# A helical minibinder on the surface of ribonuclease VapC

The binder covered a largely helical surface of ribonuclease VapC from Hyphomicrobiales, where phenylalanine, leucine, valine and methionine side chains formed a nonpolar patch bordered by charged residues and histidines. The 85-residue minibinder laid its second and third helices across this patch.

Target sequence: MIGVDTNVLVRLFVDDDHRQHKLAVRFFDERSADDAVFISVVTVVEFFWVMKRTYKRKPAAILDLLTGMLESEDAIFEKADEIRQVIALARQTGADLADLLIARSGQMAGCRTSVTFDQPAAKLASGMELLK

Starting binder sequence: MPEGLSPEERERRYKERAEKAVAKLQKRMEKIIEEGRKKGLSIKETLALLMDAVLDAISENPPYWKALIRAGADVLDEFEKEEKQ

Modelled complex:
């Protein structure tokens, strides 16, 4: 099992550096259930932000990429079941995936709530409250 | 896995759907290349449009993302090599 950082995962889905795109595709093509890629929650959060902010991908399209990989035996996600639930909630509510993962992580640690200065996060992400 | 897994029909349907999604993507990518040449797009501009098509295909068919990435990468690499010659 081999871990990946955000940049490798991003290069799988963008070709702004053709050499790195080819390397990322080959790396993922070589994975199997017996030698899977590991994708941490940290990488999922950062991947979502980079694809959204830098590459201007629609949130729904990024969730589709993650959904496909979650169904693959070649990829093992940290907290896969939680990520699946959070993706479903993001699709239902329009809340940002990162905000929902922050709130879910707090819930799993026993937090009664998570606080934010971001009004959209407080409005849309279940488990978040605006800090006043 | 190769071992007497789930019904042969489920595996055949998955393969057929993956092949269908790949064929649709490849046809769209060929059209993007043709139109890009007519319009005089740069290699970089065309690679971006081709990658957009790959991601759109994945959004239409998320379970087949790996097959779509692999097929798309072959077209992207062939295009890049041809245009640099």
């Amino acid at each position: 099992m081999i871990g990946v950082d955000t940049n490798v995962l991003v290069r799988l889905f963008v070709d702004d550096d053709h050499r790195q795109h080819k390397l990322a595709v080959r790396f993922f093509d070589e994975r199997s259930a017996d030698d899977a890629v590991f994708i941490s929650v940290v990488t999922v959060v950062e991947f979502f932000w980079v694809m959204k902010r830098t590459y201007k991908r629609k949130p729904a399209a990024i969730l589709d990429l993650l959904t496909g990989m979650l169904e693959s035996e070649d990829a093992i996600f940290e907290k896969a079941d939680e990520i699946r639930q959070v993706i479903a909630l993001a699709r239902q509510t329009g809340a940002d995936l990162a905000d929902l993962l922050i709130a879910r992580s707090g819930q799993m640690a026993g937090c009664r709530t998570s606080v934010t200065f971001d009004q959209p996060a407080a409005k849309l992400a279940s488990g978040m409250e605006l800090l006043k | 896995m190769p071992e007497g897994l789930s019904p042969e029909e489920r595996e055949r349907r998955y393969k057929e759907r993956a092949e269908k999604a790949v064929a649709k993507l490849q046809k769209r990518m060929e059209k993007i290349i043709e139109e890009g040449r007519k319009k005089g797009l740069s290699i970089k501009e065309t690679l971006a449009l081709l990658m957009d098509a790959v991601l759109d295909a994945i959004s239409e068919n998320p379970p087949y993302w790996k097959a779509l990435i692999r097929a798309g990468a072959d077209v992207l690499d062939e295009f890049e090599k041809e245009e640099k010659q």

All structures and changes in binding described here were computed, and none was measured. Each variant was made from the best design so far, the incumbent, and compared with it. Substitutions always refer to the binder.

## 1. M51N and I58L

In helix 2, M51 lay against target F13, V14, D15 and H21, and I58 against F13 and L65. With both substituted, predicted binding was reduced. L58 kept the same partners, while N51 exchanged its packing for hydrogen bonds to the backbone of target F13 and D15. These bonds may not have repaid the lost nonpolar contact, although neither substitution was tested alone.

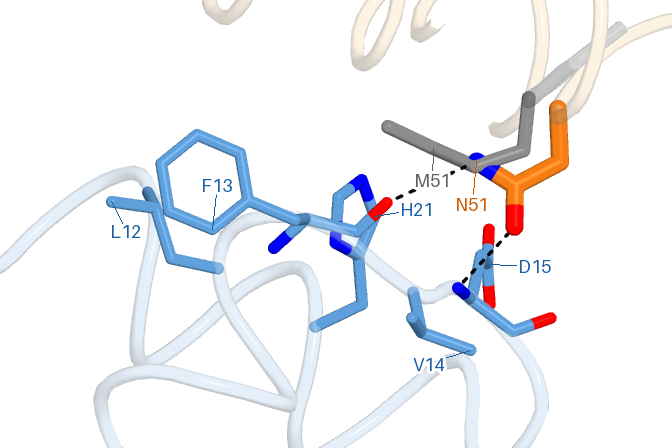
M51N beside target L12, F13, V14, D15 and H21, with the old side chain in gray, the new one in orange and target residues in blue. Throughout, dashed lines are the polar contacts of just the one model drawn; the text goes by what most predictions agree on, which may be fewer bonds.

## 2. L55M and K66R

L55 touched target F13, R57 and L65, while K66 met D29, formed a salt bridge with D74 and hydrogen-bonded to the backbone of F28 and R31. Predicted binding was essentially unchanged, and the incumbent stayed. M55 kept leucine's partners, and R66 kept the salt bridge while bonding to the backbone of target F28 and D29. Similar chemistry apparently did similar work.

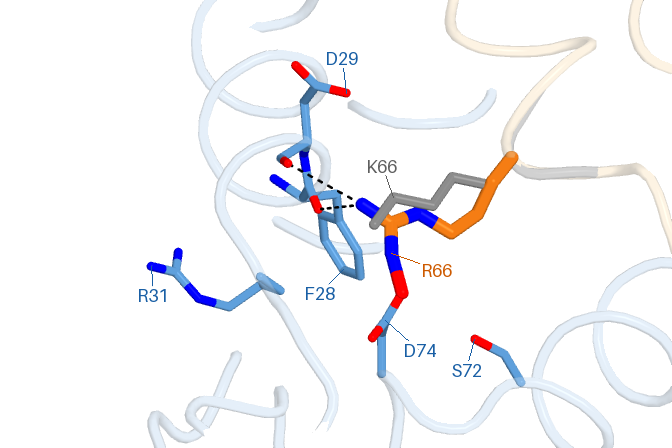
K66R with target F28, D29, R31, S72 and D74.

## 3. W65F and L76Y

In helix 3, W65 rested on target G68, M69 and S72 and hydrogen-bonded to the G68 backbone, whereas L76 only grazed D15, H18 and H21. The pair brought a large predicted loss. The binder could not be placed reliably, so its new contacts were unknown. Phenylalanine lacks tryptophan's breadth and hydrogen-bond donor, but the bulky tyrosine could also have been responsible.

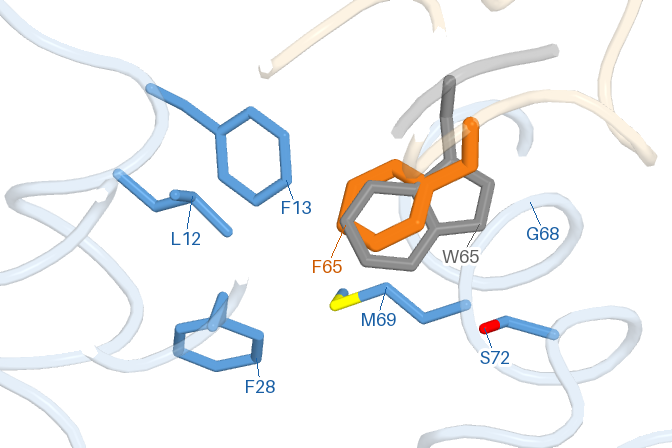
W65F among target L12, F13, F28, G68, M69 and S72.

## 4. L47Y and A73L

L47 made glancing contact with target D15, and A73 sat against target V25. The modelled interaction became much weaker, and no dependable arrangement of the complex emerged. Both substitutions added bulk, which made crowding a plausible cause, though it could not be assigned to either site.

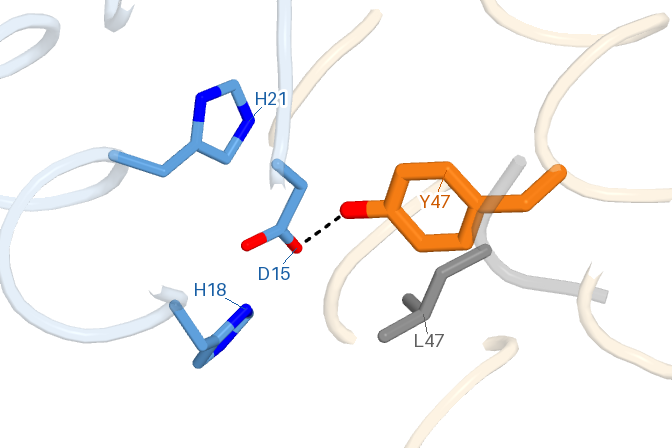
L47Y near target D15, H18 and H21.

## 5. I69L

I69, in helix 3, contacted target F13 and V25 in the nonpolar patch. Its replacement by leucine was predicted to destabilize the complex. L69 kept target F13 and reached L12, but left V25. Since the two side chains are isomers, shape probably mattered more than hydrophobicity.

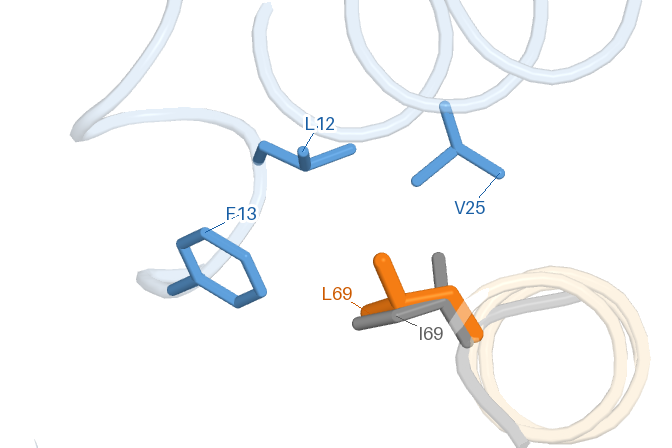
I69L facing target L12, F13 and V25.

## 6. I69V and A73M

This variant shortened I69, which touched target F13 and V25, and lengthened A73, which also touched V25. Predicted binding fell sharply. V69 contacted target L12, F13 and V25, and M73 spread over H21, K22 and V25, while binder M51 lost target V14. The new methionine may have shifted the helices, but its effect was entangled with that of the valine.

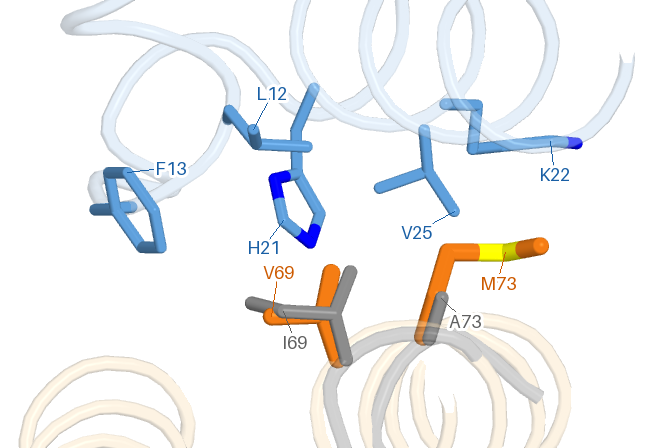
I69V and A73M with target L12, F13, H21, K22 and V25.

## 7. P62K

P62, in the loop between helices 2 and 3, scarcely reached target D64 and G68. With lysine there, the modelled interaction got stronger, and the variant became the incumbent. K62 lay along target D64 and T67 and formed a salt bridge with D64. The gain probably came from a long, positive side chain reaching a carboxylate with which proline could not pair.

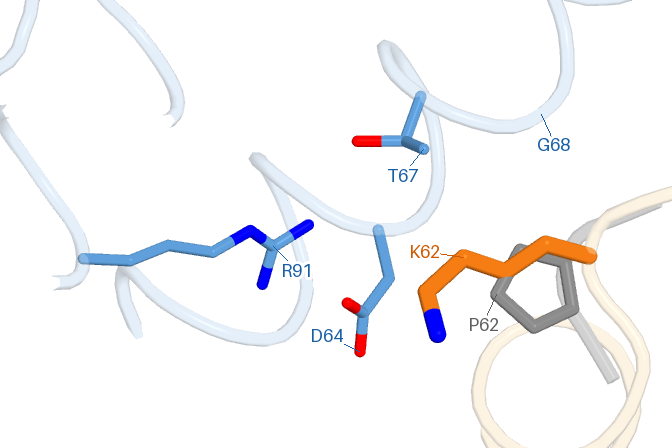
P62K beside target D64, T67, G68 and R91.

## 8. M51Y and W65Y

Tyrosine replaced both M51, which covered target F13, V14, D15 and H21, and W65, which covered G68, M69 and S72. The predicted loss was large, and the binder had no reliable placement. A rigid ring may have fitted poorly where methionine could bend, or tyrosine may have failed to reproduce tryptophan's geometry.

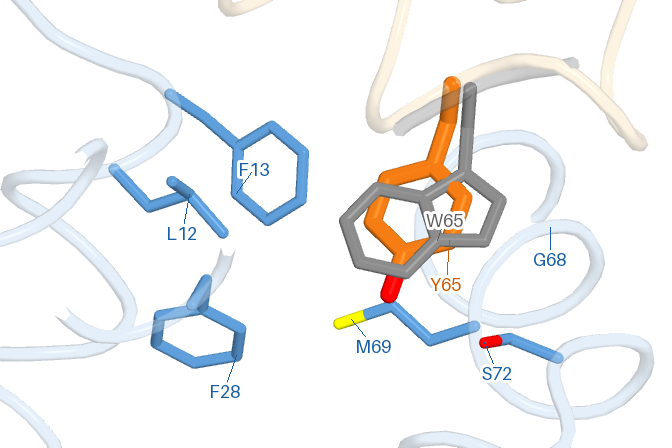
W65Y among target L12, F13, F28, G68, M69 and S72.

## 9. I69M

The branched I69, against target F13 and V25, gave way to the longer, unbranched methionine. Predicted binding was greatly reduced. M69 kept both partners and added target L12, so the contacts alone did not explain the result. Fitting a long, flexible chain into limited space may have been costly.

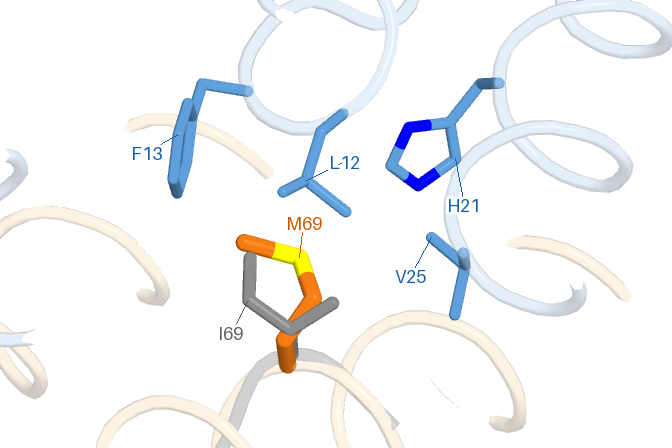
I69M with target L12, F13, H21 and V25.

## 10. A73M

A73, whose methyl group met target V25, was now substituted alone. The modelled interaction got much weaker. M73 touched target K22 as well as V25, and binder M51 again lost target V14. This substitution could therefore have accounted for the loss in variant 6, perhaps because helix 3 lay too close to the target to admit a large side chain.

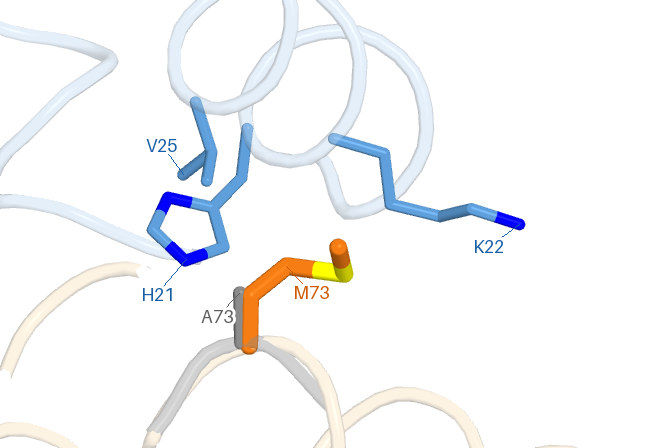
A73M opposite target H21, K22 and V25.

## 11. K62R and L76Y

K62 touched target T67 and paired with D64, while L76 lay loosely by D15, H18 and H21. Together the substitutions were predicted to destabilize the complex severely. R62 kept the salt bridge but approached the positive target R91. Y76 settled on target H21, while binder M51 lost F13 and H21 and binder E80 lost H18. Charge repulsion, displacement by the tyrosine, or both could have been responsible.

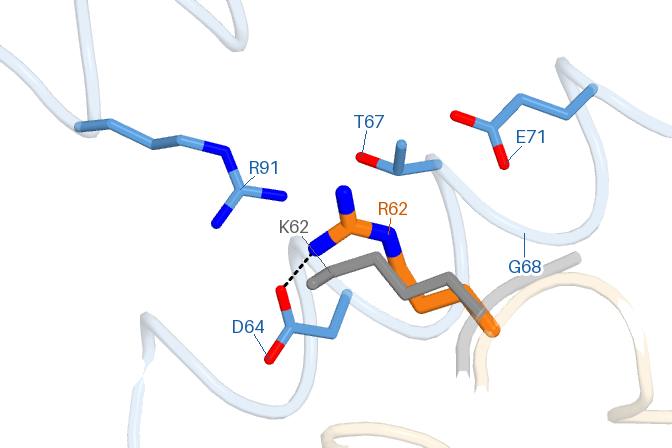
K62R near target D64, T67, G68, E71 and R91.

## 12. L47K and L55I

In helix 2, L47 only brushed target D15, and L55 contacted F13, R57 and L65. Predicted binding improved, and both substitutions joined P62K in the incumbent. K47 lay against target D15, forming a salt bridge with its side chain and a hydrogen bond to its backbone. I55 retained only R57, while binder W65 gained target F28 and binder I69 gained target L12. The new charge pair was a likely contributor, though it was not isolated from this repacking.

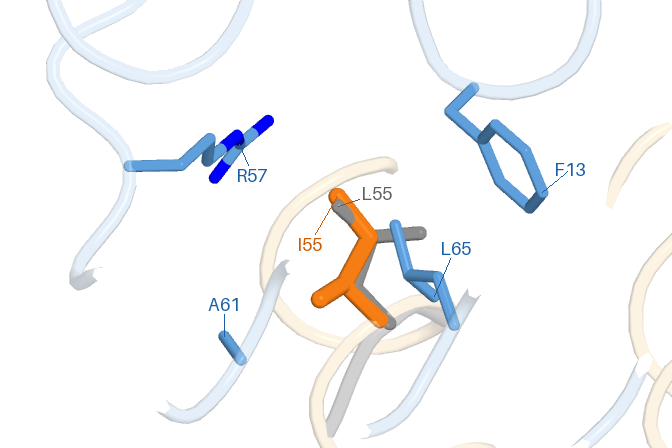
L55I with target F13, R57, A61 and L65.

## 13. G36A

G36, in helix 1, had no consistent contact with the target. Alanine left predicted binding about the same and was not retained. It made no steady contact either, and any benefit from its greater helix propensity was not apparent.

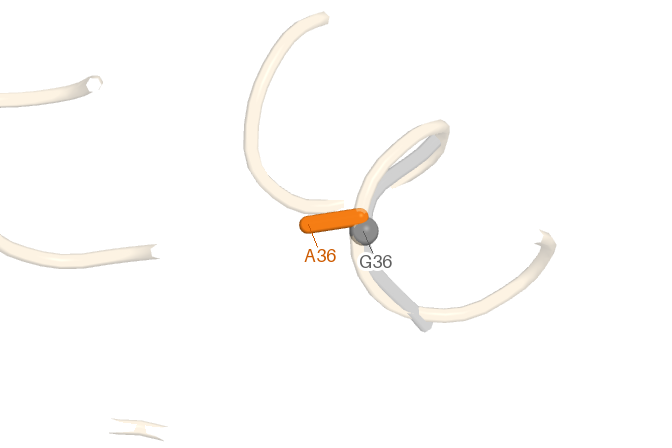
G36A, with no target residue near enough to be drawn.

## 14. E80N

E80 leaned on target H18 from near the end of helix 3. The modelled interaction was about as strong with asparagine, so the incumbent stood. N80 still touched H18, suggesting that this contact did not need a negative charge. Binder K47 lost its backbone hydrogen bond to target D15, and binder M51 its contact with that residue, without evident net cost.

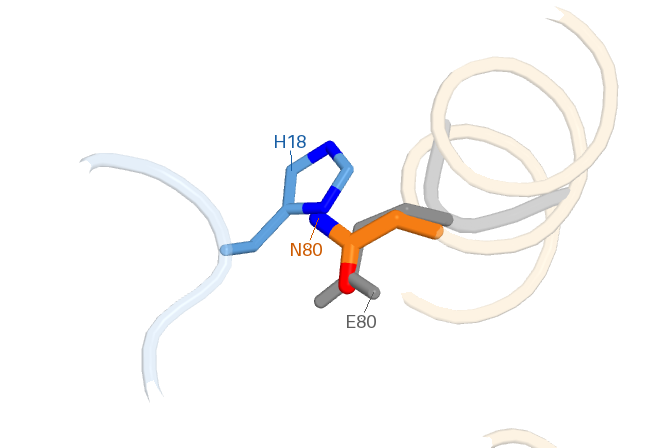
E80N beside target H18.

## 15. L76I

L76 skimmed target D15, H18 and H21. Isoleucine brought no clear predicted gain or loss and was not kept. I76 remained at the fringe of D15 and H18, probably too loosely engaged for the altered branching to matter.

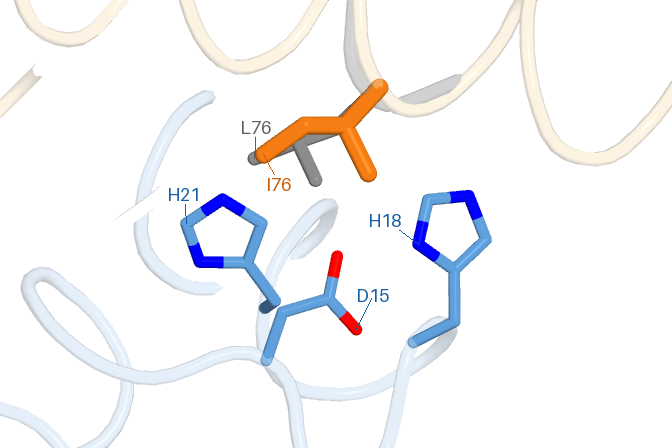
L76I near target D15, H18 and H21.

## 16. S59N

S59, in helix 2, touched target D64 and hydrogen-bonded to it. Asparagine weakened the modelled interaction. N59 bonded instead to the backbone of target A61 and L65. Binder I58 lost target L65, and binder W65 left target G68 while gaining a hydrogen bond to S72. The larger amide seemed to find its own partners at the expense of neighboring packing.

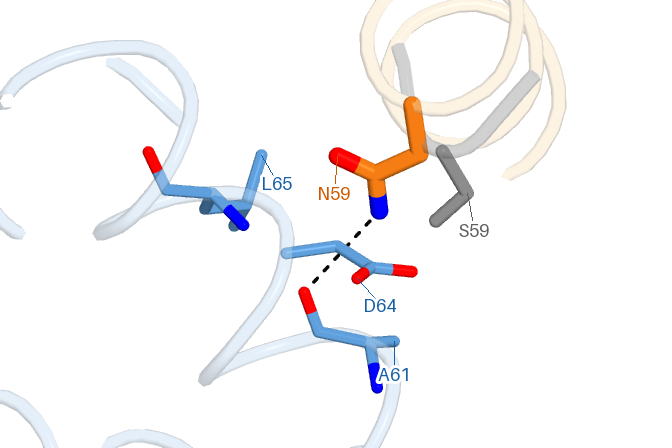
S59N with target A61, D64 and L65.

## 17. I58F

I58 rested on target F13 and L65. With phenylalanine, predicted binding was effectively unchanged, and isoleucine stayed. F58 kept both partners and extended to target D64 and G68. The site evidently had room for a ring, but the wider contact brought no net advantage.

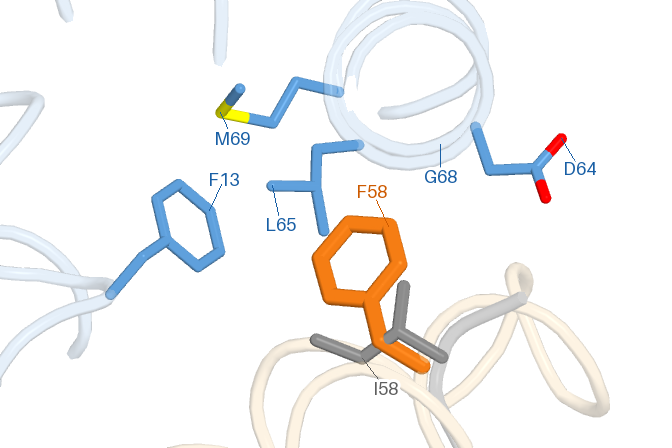
I58F among target F13, D64, L65, G68 and M69.

## 18. K66L

In the incumbent, K66 formed a salt bridge with target D74 and hydrogen bonds to the backbone of F28, D29 and R31. Leucine made little difference to predicted binding and was not carried forward. L66 gave up all these bonds and lay against target F28. The exposed polar contacts may have been worth little in competition with water, or nonpolar packing may have compensated.

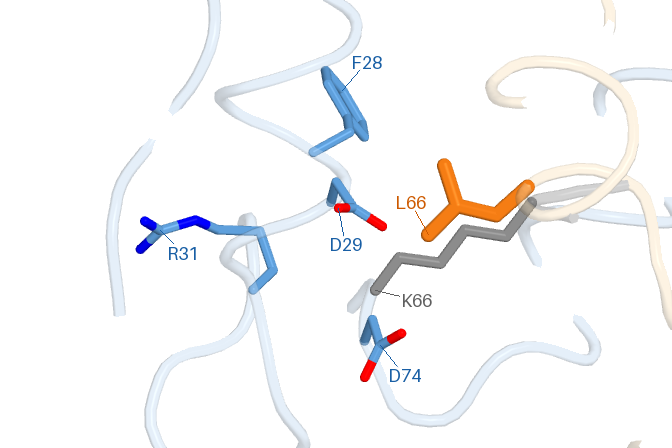
K66L beside target F28, D29, R31 and D74.

## 19. I69P

I69, by now touching target L12, F13 and V25, was replaced by proline within helix 3. The result was a predicted gain, and the variant became the incumbent. P69 touched only L12, but binder I55 gained target F13, and binder W65 gained L12 and moved its hydrogen bond from the G68 backbone to S72. Binder K66 lost its backbone bonds to target F28 and D29.

Proline lacks a backbone NH and often distorts a helix. Here its compact ring, or a local bend, may have let neighboring side chains settle more favorably, a reading consistent with the predicted losses for leucine and methionine.

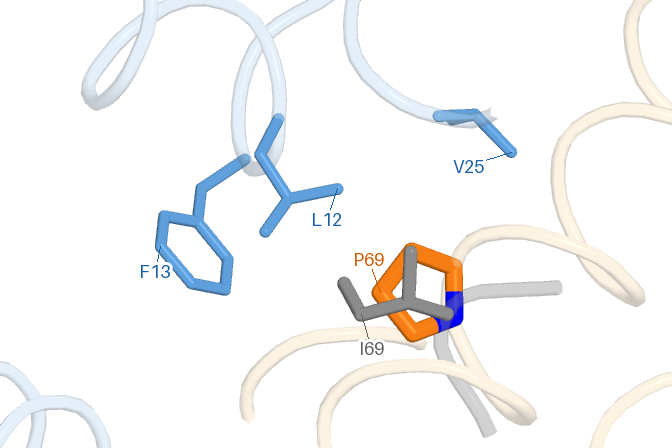
I69P facing target L12, F13 and V25.

## The resulting design and the target's preferences

The best design was variant 19, which carried L47K, L55I, P62K and I69P. Its modelled interaction was much stronger than that of the starting binder, and its interface was predicted with confidence.

Final binder sequence: MPEGLSPEERERRYKERAEKAVAKLQKRMEKIIEEGRKKGLSIKETKALLMDAVIDAISENKPYWKALPRAGADVLDEFEKEEKQ

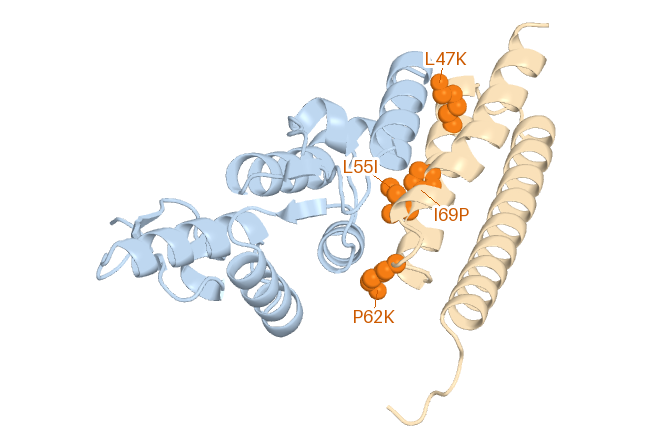
The whole final complex, with the target in pale blue, the binder in pale orange and the side chains that differ from the start as orange spheres.

The predictions favored a nonpolar center, with binder M51, I55 and I58 gathered around target F13, and binder W65 spanning target L12, F28, G68, M69 and S72. Position 58 also accepted phenylalanine. Every variant that replaced M51 or W65 reduced predicted binding, which argued for keeping both, although each such variant carried a second substitution. Compact residues were preferred nearby: serine at 59, proline at 69 and alanine at 73.

At the rim, the predictions favored lysine at 62 opposite target D64 and, in combination with I55, lysine at 47 opposite target D15. Binder D52, R70 and D77 paired with target R57, D29 and K22, respectively, but were never varied, while the charges at binder positions 66 and 80 appeared individually dispensable. The choices to avoid, on these predictions, were asparagine at 59, leucine or methionine at 69 and methionine at 73, and possibly tyrosine at 76, which was tried only alongside other substitutions.